User: My target is an excisionase family DNA binding protein from Carnobacteriaceae, and my starting design is an 81-residue minibinder.

Target: MSELITAMPKRAYNLKETAAILDISYHSLRALIDVGAIRPIFLPQAKITDAEIDKFLQNVQKDGEKYKELLEENNRRVSAKKPTTEEDKVETLEVAR

Starting design: SPKPTQEEIFYMALNAIDDVVDELGKEYGLSADEIKRIEDKLADAANDIIADNAERLLNSDDTKAEVRELFAEKFRAEVAQ

Predicted starting complex, target first:
């Protein structure tokens, strides 16, 4: 069964793969990263581990209303086209830090 | 000041996608569907763009500006297809 080697589960995923695994848009994945709900590691490229994905899915299953609110607020921000404005929400990573 | 970390460059890239899509999307008069499709292409390519230019970005005097230009180049290439 040659597919066993090619079917071995990956432990770390790029943004495209992560969005596909979660069946969400890039905008939704970007929002989850911005609010700290999904945290990449750097190897050196940004990757999202399978463990981080599992943790996020467990957290959403446990408290999905919290994440619904976070995603809705981020959609409003993106629709306003002010990506780094002074919004009072879950603190996001600052590049200059 | 210190060289940017890979984490900092990654967030510069995500912000550059937003800025480039907004500015160039308007400049080219693209529909919402075209903008979304190209934004997805930029996001899909982000790690490769960073990796292919890693030494240049780490040693740049203005890494944020160089990241933006790399994503602007990718945007224009996607429009031309």
């Amino acid at each position: 069964m040659s597919e066993l080697i090619t079917a071995m589960p990956k432990r770390a995923y790029n943004l495209k793969e992560t969005a596909a695994i979660l069946d969400i848009s890039y905008h939704s994945l970007r929002a989850l990263i911005d609010v700290g709900a999904i945290r990449p590691i750097f190897l050196p490229q940004a990757k999202i581990t399978d463990a981080e994905i599992d943790k996020f899915l467990q957290n959403v299953q446990k408290d999905g209303e919290k994440y619904k609110e976070l995603l809705e607020e981020n959609n409003r921000r993106v629709s306003a086209k002010k990506p780094t404005t002074e919004e009072d929400k879950v603190e996001t990573l600052e590049v200059a830090r | 000041s210190p060289k940017p970390t890979q984490e900092e460059i990654f967030y510069m890239a995500l912000n550059a996608i937003d800025d480039v899509v907004d500015e160039l999307g308007k400049e080219y008069g693209l529909s919402a569907d075209e903008i979304k499709r190209i934004e997805d292409k930029l996001a899909d390519a982000a790690n490769d763009i960073i990796a292919d230019n890693a030494e240049r970005l780490l040693n740049s005097d203005d890494t944020k500006a160089e990241v933006r230009e790399l994503f602007a180049e990718k945007f224009r290439a996607e429009v031309a297809q």

How does the binder sit?

Advisor: All the structures and binding outcomes discussed here come from computation, not measurement. On binder helix 1, Q6 rests on target P44, E7 on target F42, F10 on target L15, F42 and A46, and Y11 on target I33. Binder L14, N15 and D18 gather around target R30. On helix 2, E39 meets target Y26 and H27, A43 meets target Y26, and D44 pairs with target K16. Binder N47 and A51 lie against target Q45, with N47 also hydrogen-bonding to the backbone of target A46.

User: The first candidate is I50W, on helix 2, where the isoleucine has no lasting contact with the target. What happens?

Advisor: It underperforms the start by a wide margin in silico, and the binder can no longer be placed reliably. No lost contact at this position explains that, though tryptophan's bulk might disturb the binder's own packing.

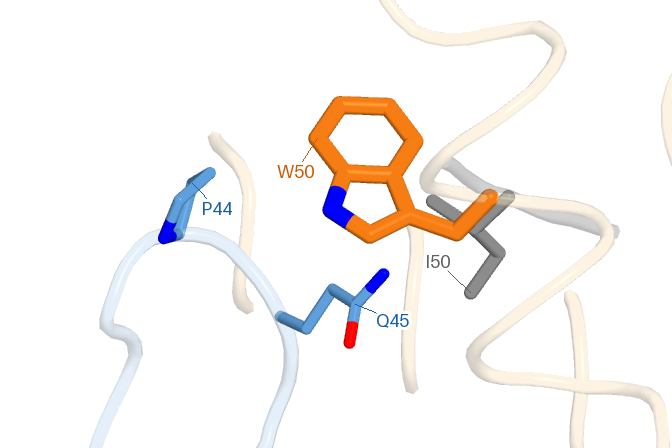
I50W is laid onto the earlier pose near target P44 and Q45, with the old side chain gray, the new one orange and target residues blue. Dashes in these pictures mark polar contacts in a single prediction; the discussion ignores those that don't recur across predictions.

User: What about E39F? The glutamate lies against target Y26 and H27 and hydrogen-bonds to the histidine.

Advisor: This swap is predicted to be strongly deleterious, leaving no dependable pose. Phenylalanine could in principle stack with those rings, but it cannot keep the hydrogen bond, which may matter more.

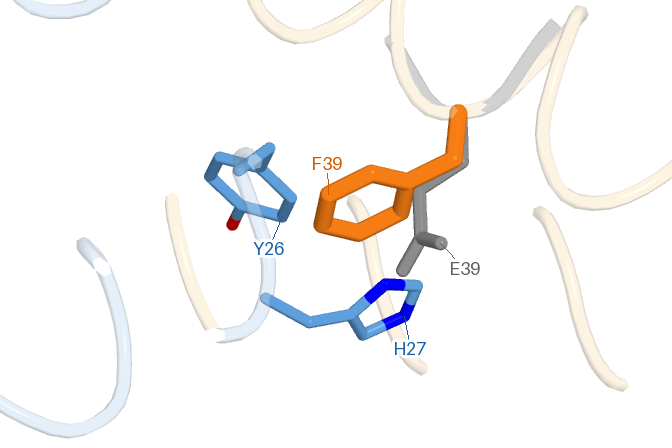
E39F is overlaid on the earlier pose beside target Y26 and H27.

User: On helix 1, L14 presses against target R30 and makes a backbone hydrogen bond to it. How does L14E fare?

Advisor: It is computed to be highly unfavorable, and the binding arrangement becomes uncertain. An acid beside arginine sounds attractive, but leucine probably supplies nonpolar packing that a charged group cannot replace.

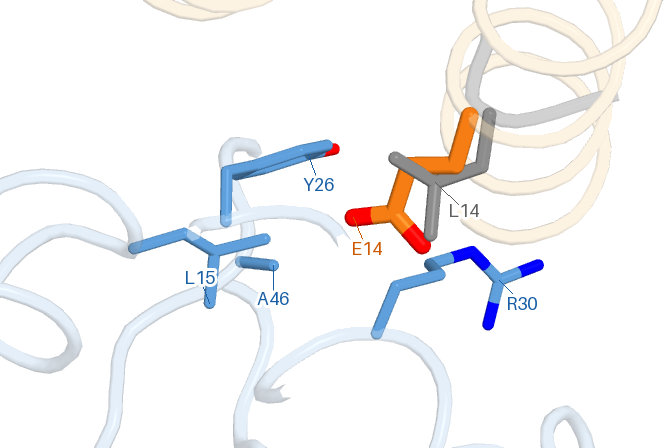
L14E is shown with target L15, Y26, R30 and A46.

User: And L14D, putting a shorter acid in place of that leucine against target R30?

Advisor: It also underperforms badly in silico, with no trustworthy placement. Since both acids fare so poorly, the likely trouble is burying a charge where a hydrophobic side chain sat, whatever its reach.

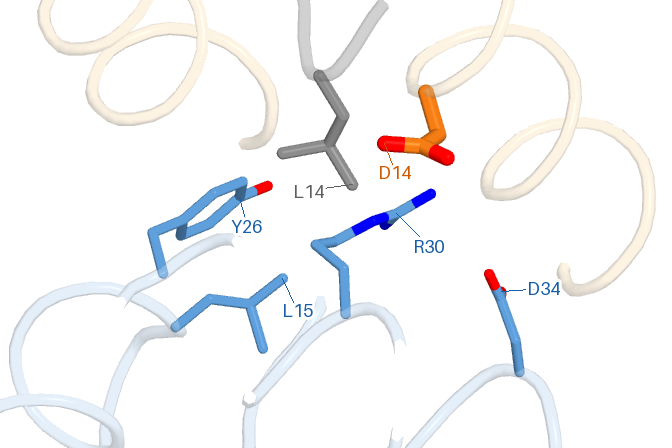
L14D appears among target L15, Y26, R30 and D34.

User: Next door, binder N15 hydrogen-bonds to target R30. What does N15F do?

Advisor: The prediction is a severely deleterious effect, and no clear pose emerges. A phenyl ring offers arginine no oxygen to bond with, so the lost polar partner, the added bulk or both may be responsible.

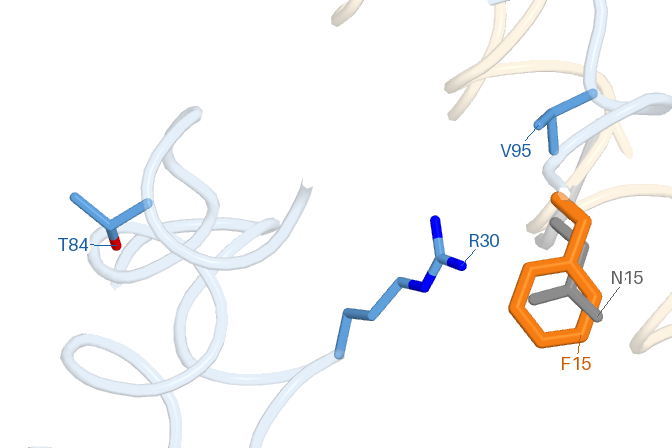
N15F is drawn with target R30, T84 and V95.

User: A51, on helix 2, sits against target Q45. How does A51N compare?

Advisor: It underperforms in silico, so the start remains the working design. The asparagine still touches target Q45, and the contacts do not explain the drop. One possibility is that asparagine supports a helix less well than alanine.

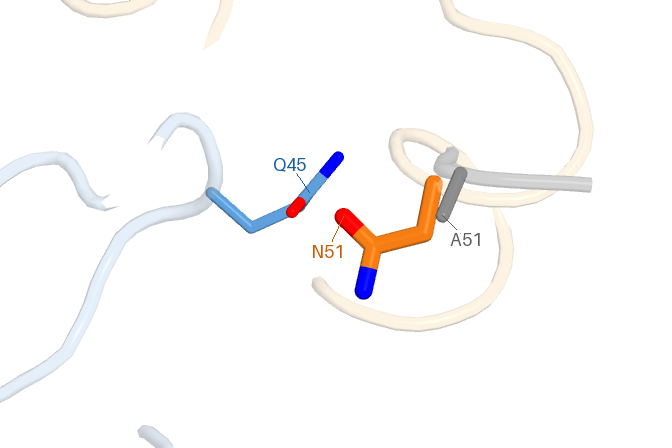
A51N is shown next to target Q45.

User: On helix 1, E7 leans on target F42. What comes of E7M?

Advisor: The swap is computed to be very unfavorable, and the binder's position is left unresolved. Methionine usually suits an aromatic neighbor, so the packing contact gives no explanation. Perhaps the glutamate's charge or its preference for water matters here.

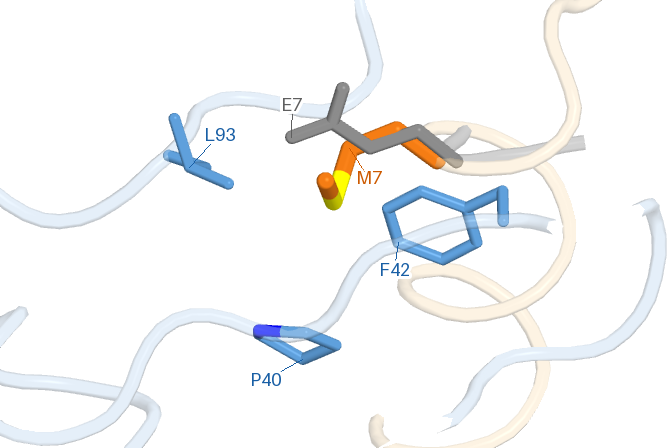
E7M is superimposed on the earlier pose with target P40, F42 and L93.

User: Binder F10 nestles among target L15, F42 and A46. What about F10M?

Advisor: In silico, this candidate greatly underperforms the working design and has no credible pose. Methionine is hydrophobic too, which suggests that this patch needs the broad, rigid shape of the ring as well as its nonpolar character.

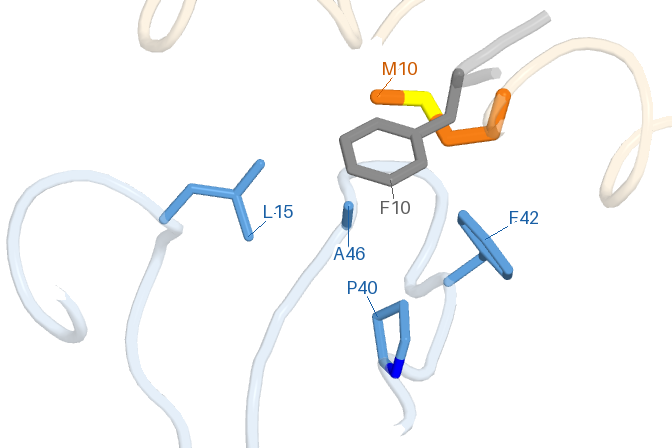
F10M appears with target L15, P40, F42 and A46.

User: D40, on helix 2, only grazes target Y26. How does D40N turn out?

Advisor: It is predicted to be beneficial and becomes the working design. The asparagine still just brushes target Y26, but the pose shifts. No new contact accounts for the gain; removing a negative charge at the rim may make it cheaper for the surfaces to shed water and meet.

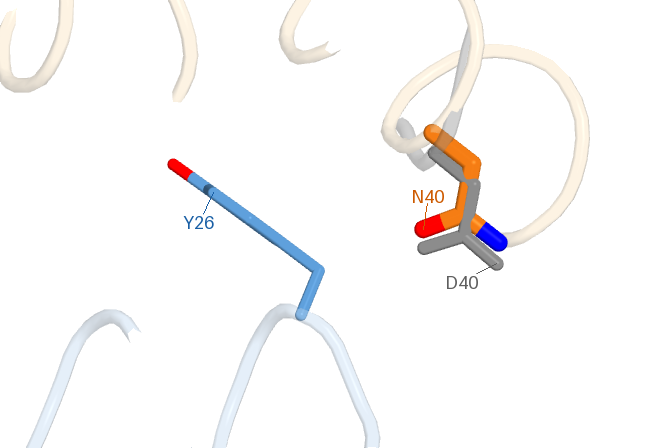
D40N is shown beside target Y26.

User: One turn along, binder D44 touches target K16 and forms a salt bridge with it. What does D44Y do?

Advisor: It outperforms the working design in silico and is carried forward alongside D40N. The tyrosine lies against target L15, K16 and Y26. The pose shifts, with binder N47 gaining a backbone hydrogen bond to target Q45 and binder A51 losing touch with that residue. The ring probably covers enough nonpolar surface, including the lysine's hydrocarbon stem, to outweigh the lost salt bridge.

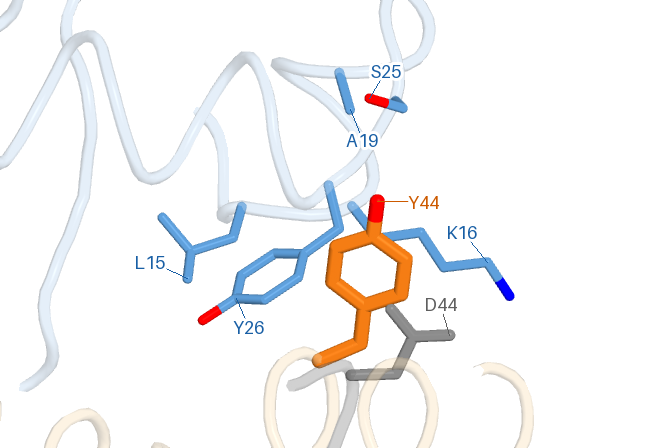
D44Y is drawn with target L15, K16, A19, S25 and Y26.

User: In this new background, binder I50 still makes no consistent target contact. How does I50W do now?

Advisor: It is computed to be unfavorable and is not kept. The tryptophan finds no stable partner on the target either. A penalty in both backgrounds fits the idea that the binder itself accommodates isoleucine better.

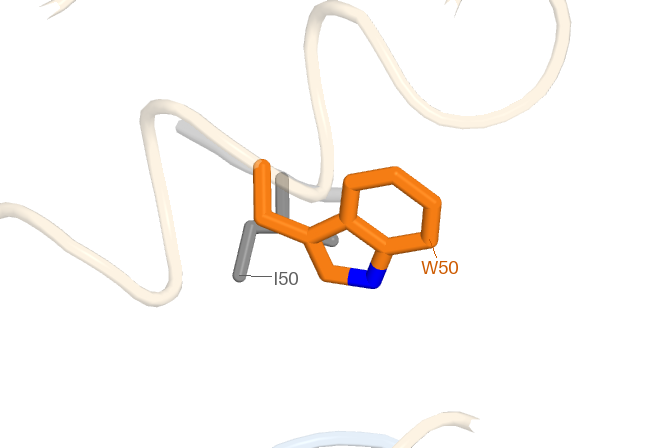
I50W is shown with no target residue near enough to draw.

User: Back on helix 1, D18 forms a salt bridge with target R30. What about D18V?

Advisor: A strongly deleterious result is predicted, with no reliable docking arrangement. Valine cannot pair with the arginine's charge, and its branching near the backbone suits helices poorly. Either could contribute.

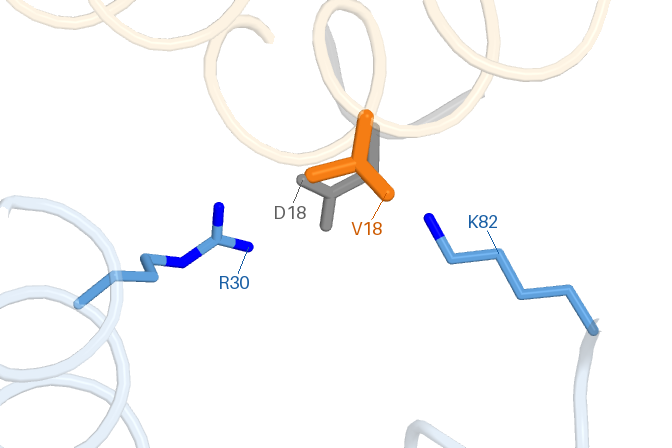
D18V is laid onto the earlier pose near target R30 and K82.

User: Binder K26, also on helix 1, makes only glancing contact with target P83. Does K26Q change anything?

Advisor: It is predicted to be neutral, so the working design keeps its lysine. The glutamine has no persistent target contact, suggesting that the original light touch contributes little.

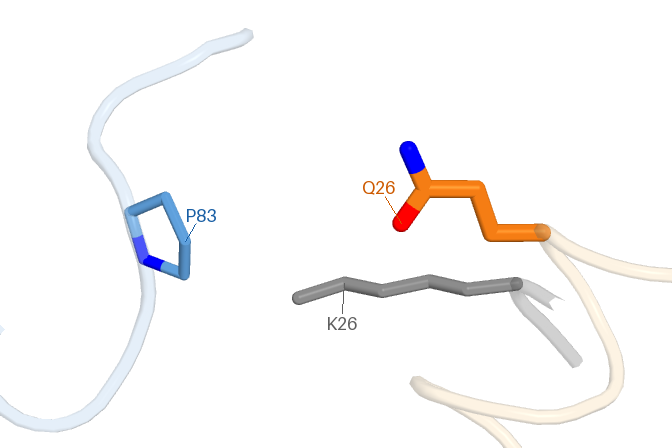
K26Q appears near target P83.

User: Binder Q6 rests on target P44. How does Q6F fare?

Advisor: It comes out about level in silico and is not adopted. The phenylalanine reaches target P44 and Q45, but binder Y11 loses contact with target I33, and binder N47 loses its backbone hydrogen bond to target Q45. The local gain and the losses elsewhere may cancel.

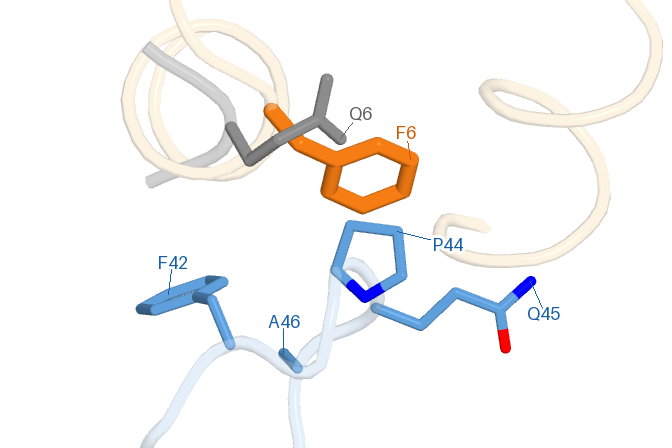
Q6F is shown with target F42, P44, Q45 and A46.

User: Binder N47 now lies against target Q45 and A46, with a backbone hydrogen bond to the former and a hydrogen bond to the latter's backbone. What does N47E do?

Advisor: The computed effect is neutral, and N47 stays. Glutamate keeps the packing and the bond to target A46, though not the bond to target Q45. Both side chains can accept a hydrogen bond, which may be what this position chiefly requires.

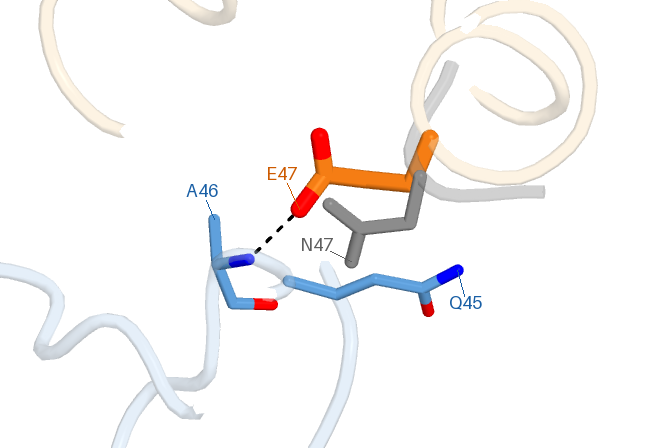
N47E is drawn beside target Q45 and A46.

User: K64, on helix 3, has no regular contact with the target. What about K64A?

Advisor: This candidate roughly matches the working design in silico and does not replace it. Alanine does not engage the target either, so the position probably has little bearing on the interface.

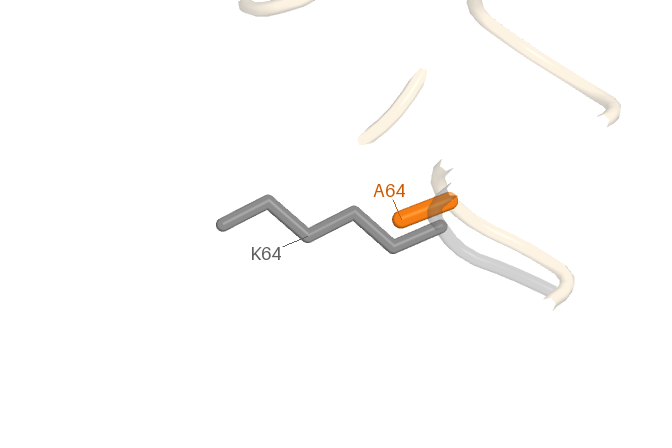
K64A is shown without target residues, as none is close enough.

User: Binder E39 still meets target Y26 and H27, hydrogen-bonding to the latter. How does E39F behave with N40 and Y44 in the binder?

Advisor: It is again computed to be highly unfavorable. The binder takes a different pose, in which the phenylalanine touches target R11. Together with the earlier result, this suggests that the glutamate helps hold helix 2 in place at target Y26 and H27.

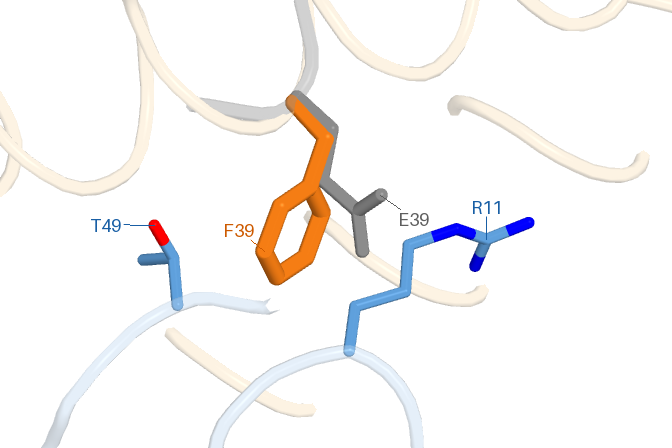
E39F is shown with the old binder laid onto the new pose, near target R11 and T49.

User: D33, on helix 2, sits close to target E87, another negative charge. What happens with D33Y?

Advisor: The swap is predicted to be neutral and is left out. The tyrosine makes no sustained target contact, while binder K36 comes to rest on target H27. The repulsion it removes is probably weak, perhaps because water screens it.

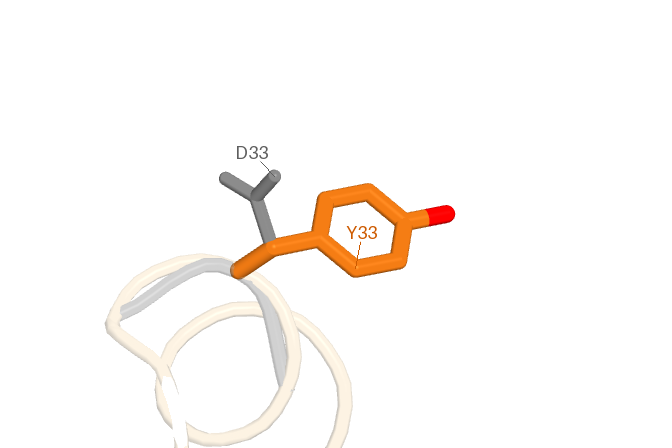
D33Y is shown with the old binder laid onto the new pose and no target residue within drawing range.

User: Which design is best overall?

Advisor: It is the one carrying D40N and D44Y, which far outperforms the start in silico and has a confidently predicted interface.

Final design: SPKPTQEEIFYMALNAIDDVVDELGKEYGLSADEIKRIENKLAYAANDIIADNAERLLNSDDTKAEVRELFAEKFRAEVAQ

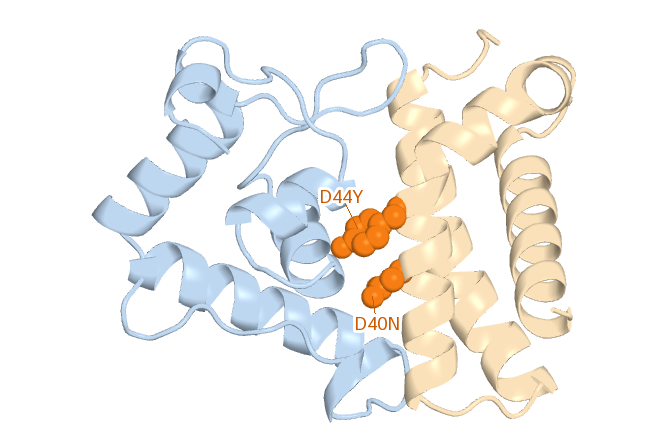
The whole final complex shows the target in pale blue and the binder in pale orange, with the side chains from D40N and D44Y as orange spheres.

User: What does this target want from a binder?

Advisor: On binder helix 1, the predictions favor an aromatic ring at position 10 for the patch formed by target L15, F42 and A46. Around target R30, they favor a mix of chemistries from the binder: nonpolar L14, hydrogen-bonding N15 and acidic D18. Binder E7 is preferred over methionine beside target F42, for unclear reasons.

On helix 2, they favor glutamate at 39 to bond with target H27, neutral asparagine over aspartate at 40, and tyrosine at 44 to span target L15, K16 and Y26. Binder position 47 takes asparagine or glutamate as a partner for the backbone of target A46, and the swaps tried at binder positions 6, 26, 33 and 64 make little difference.

In the binder, the predictions argue against acids at 14, methionine at 10, tryptophan at 50 and asparagine at 51. They also disfavor replacing the polar partners of target R30 and H27 with hydrophobic side chains, even though the salt bridge to target K16 can be traded for broader aromatic packing.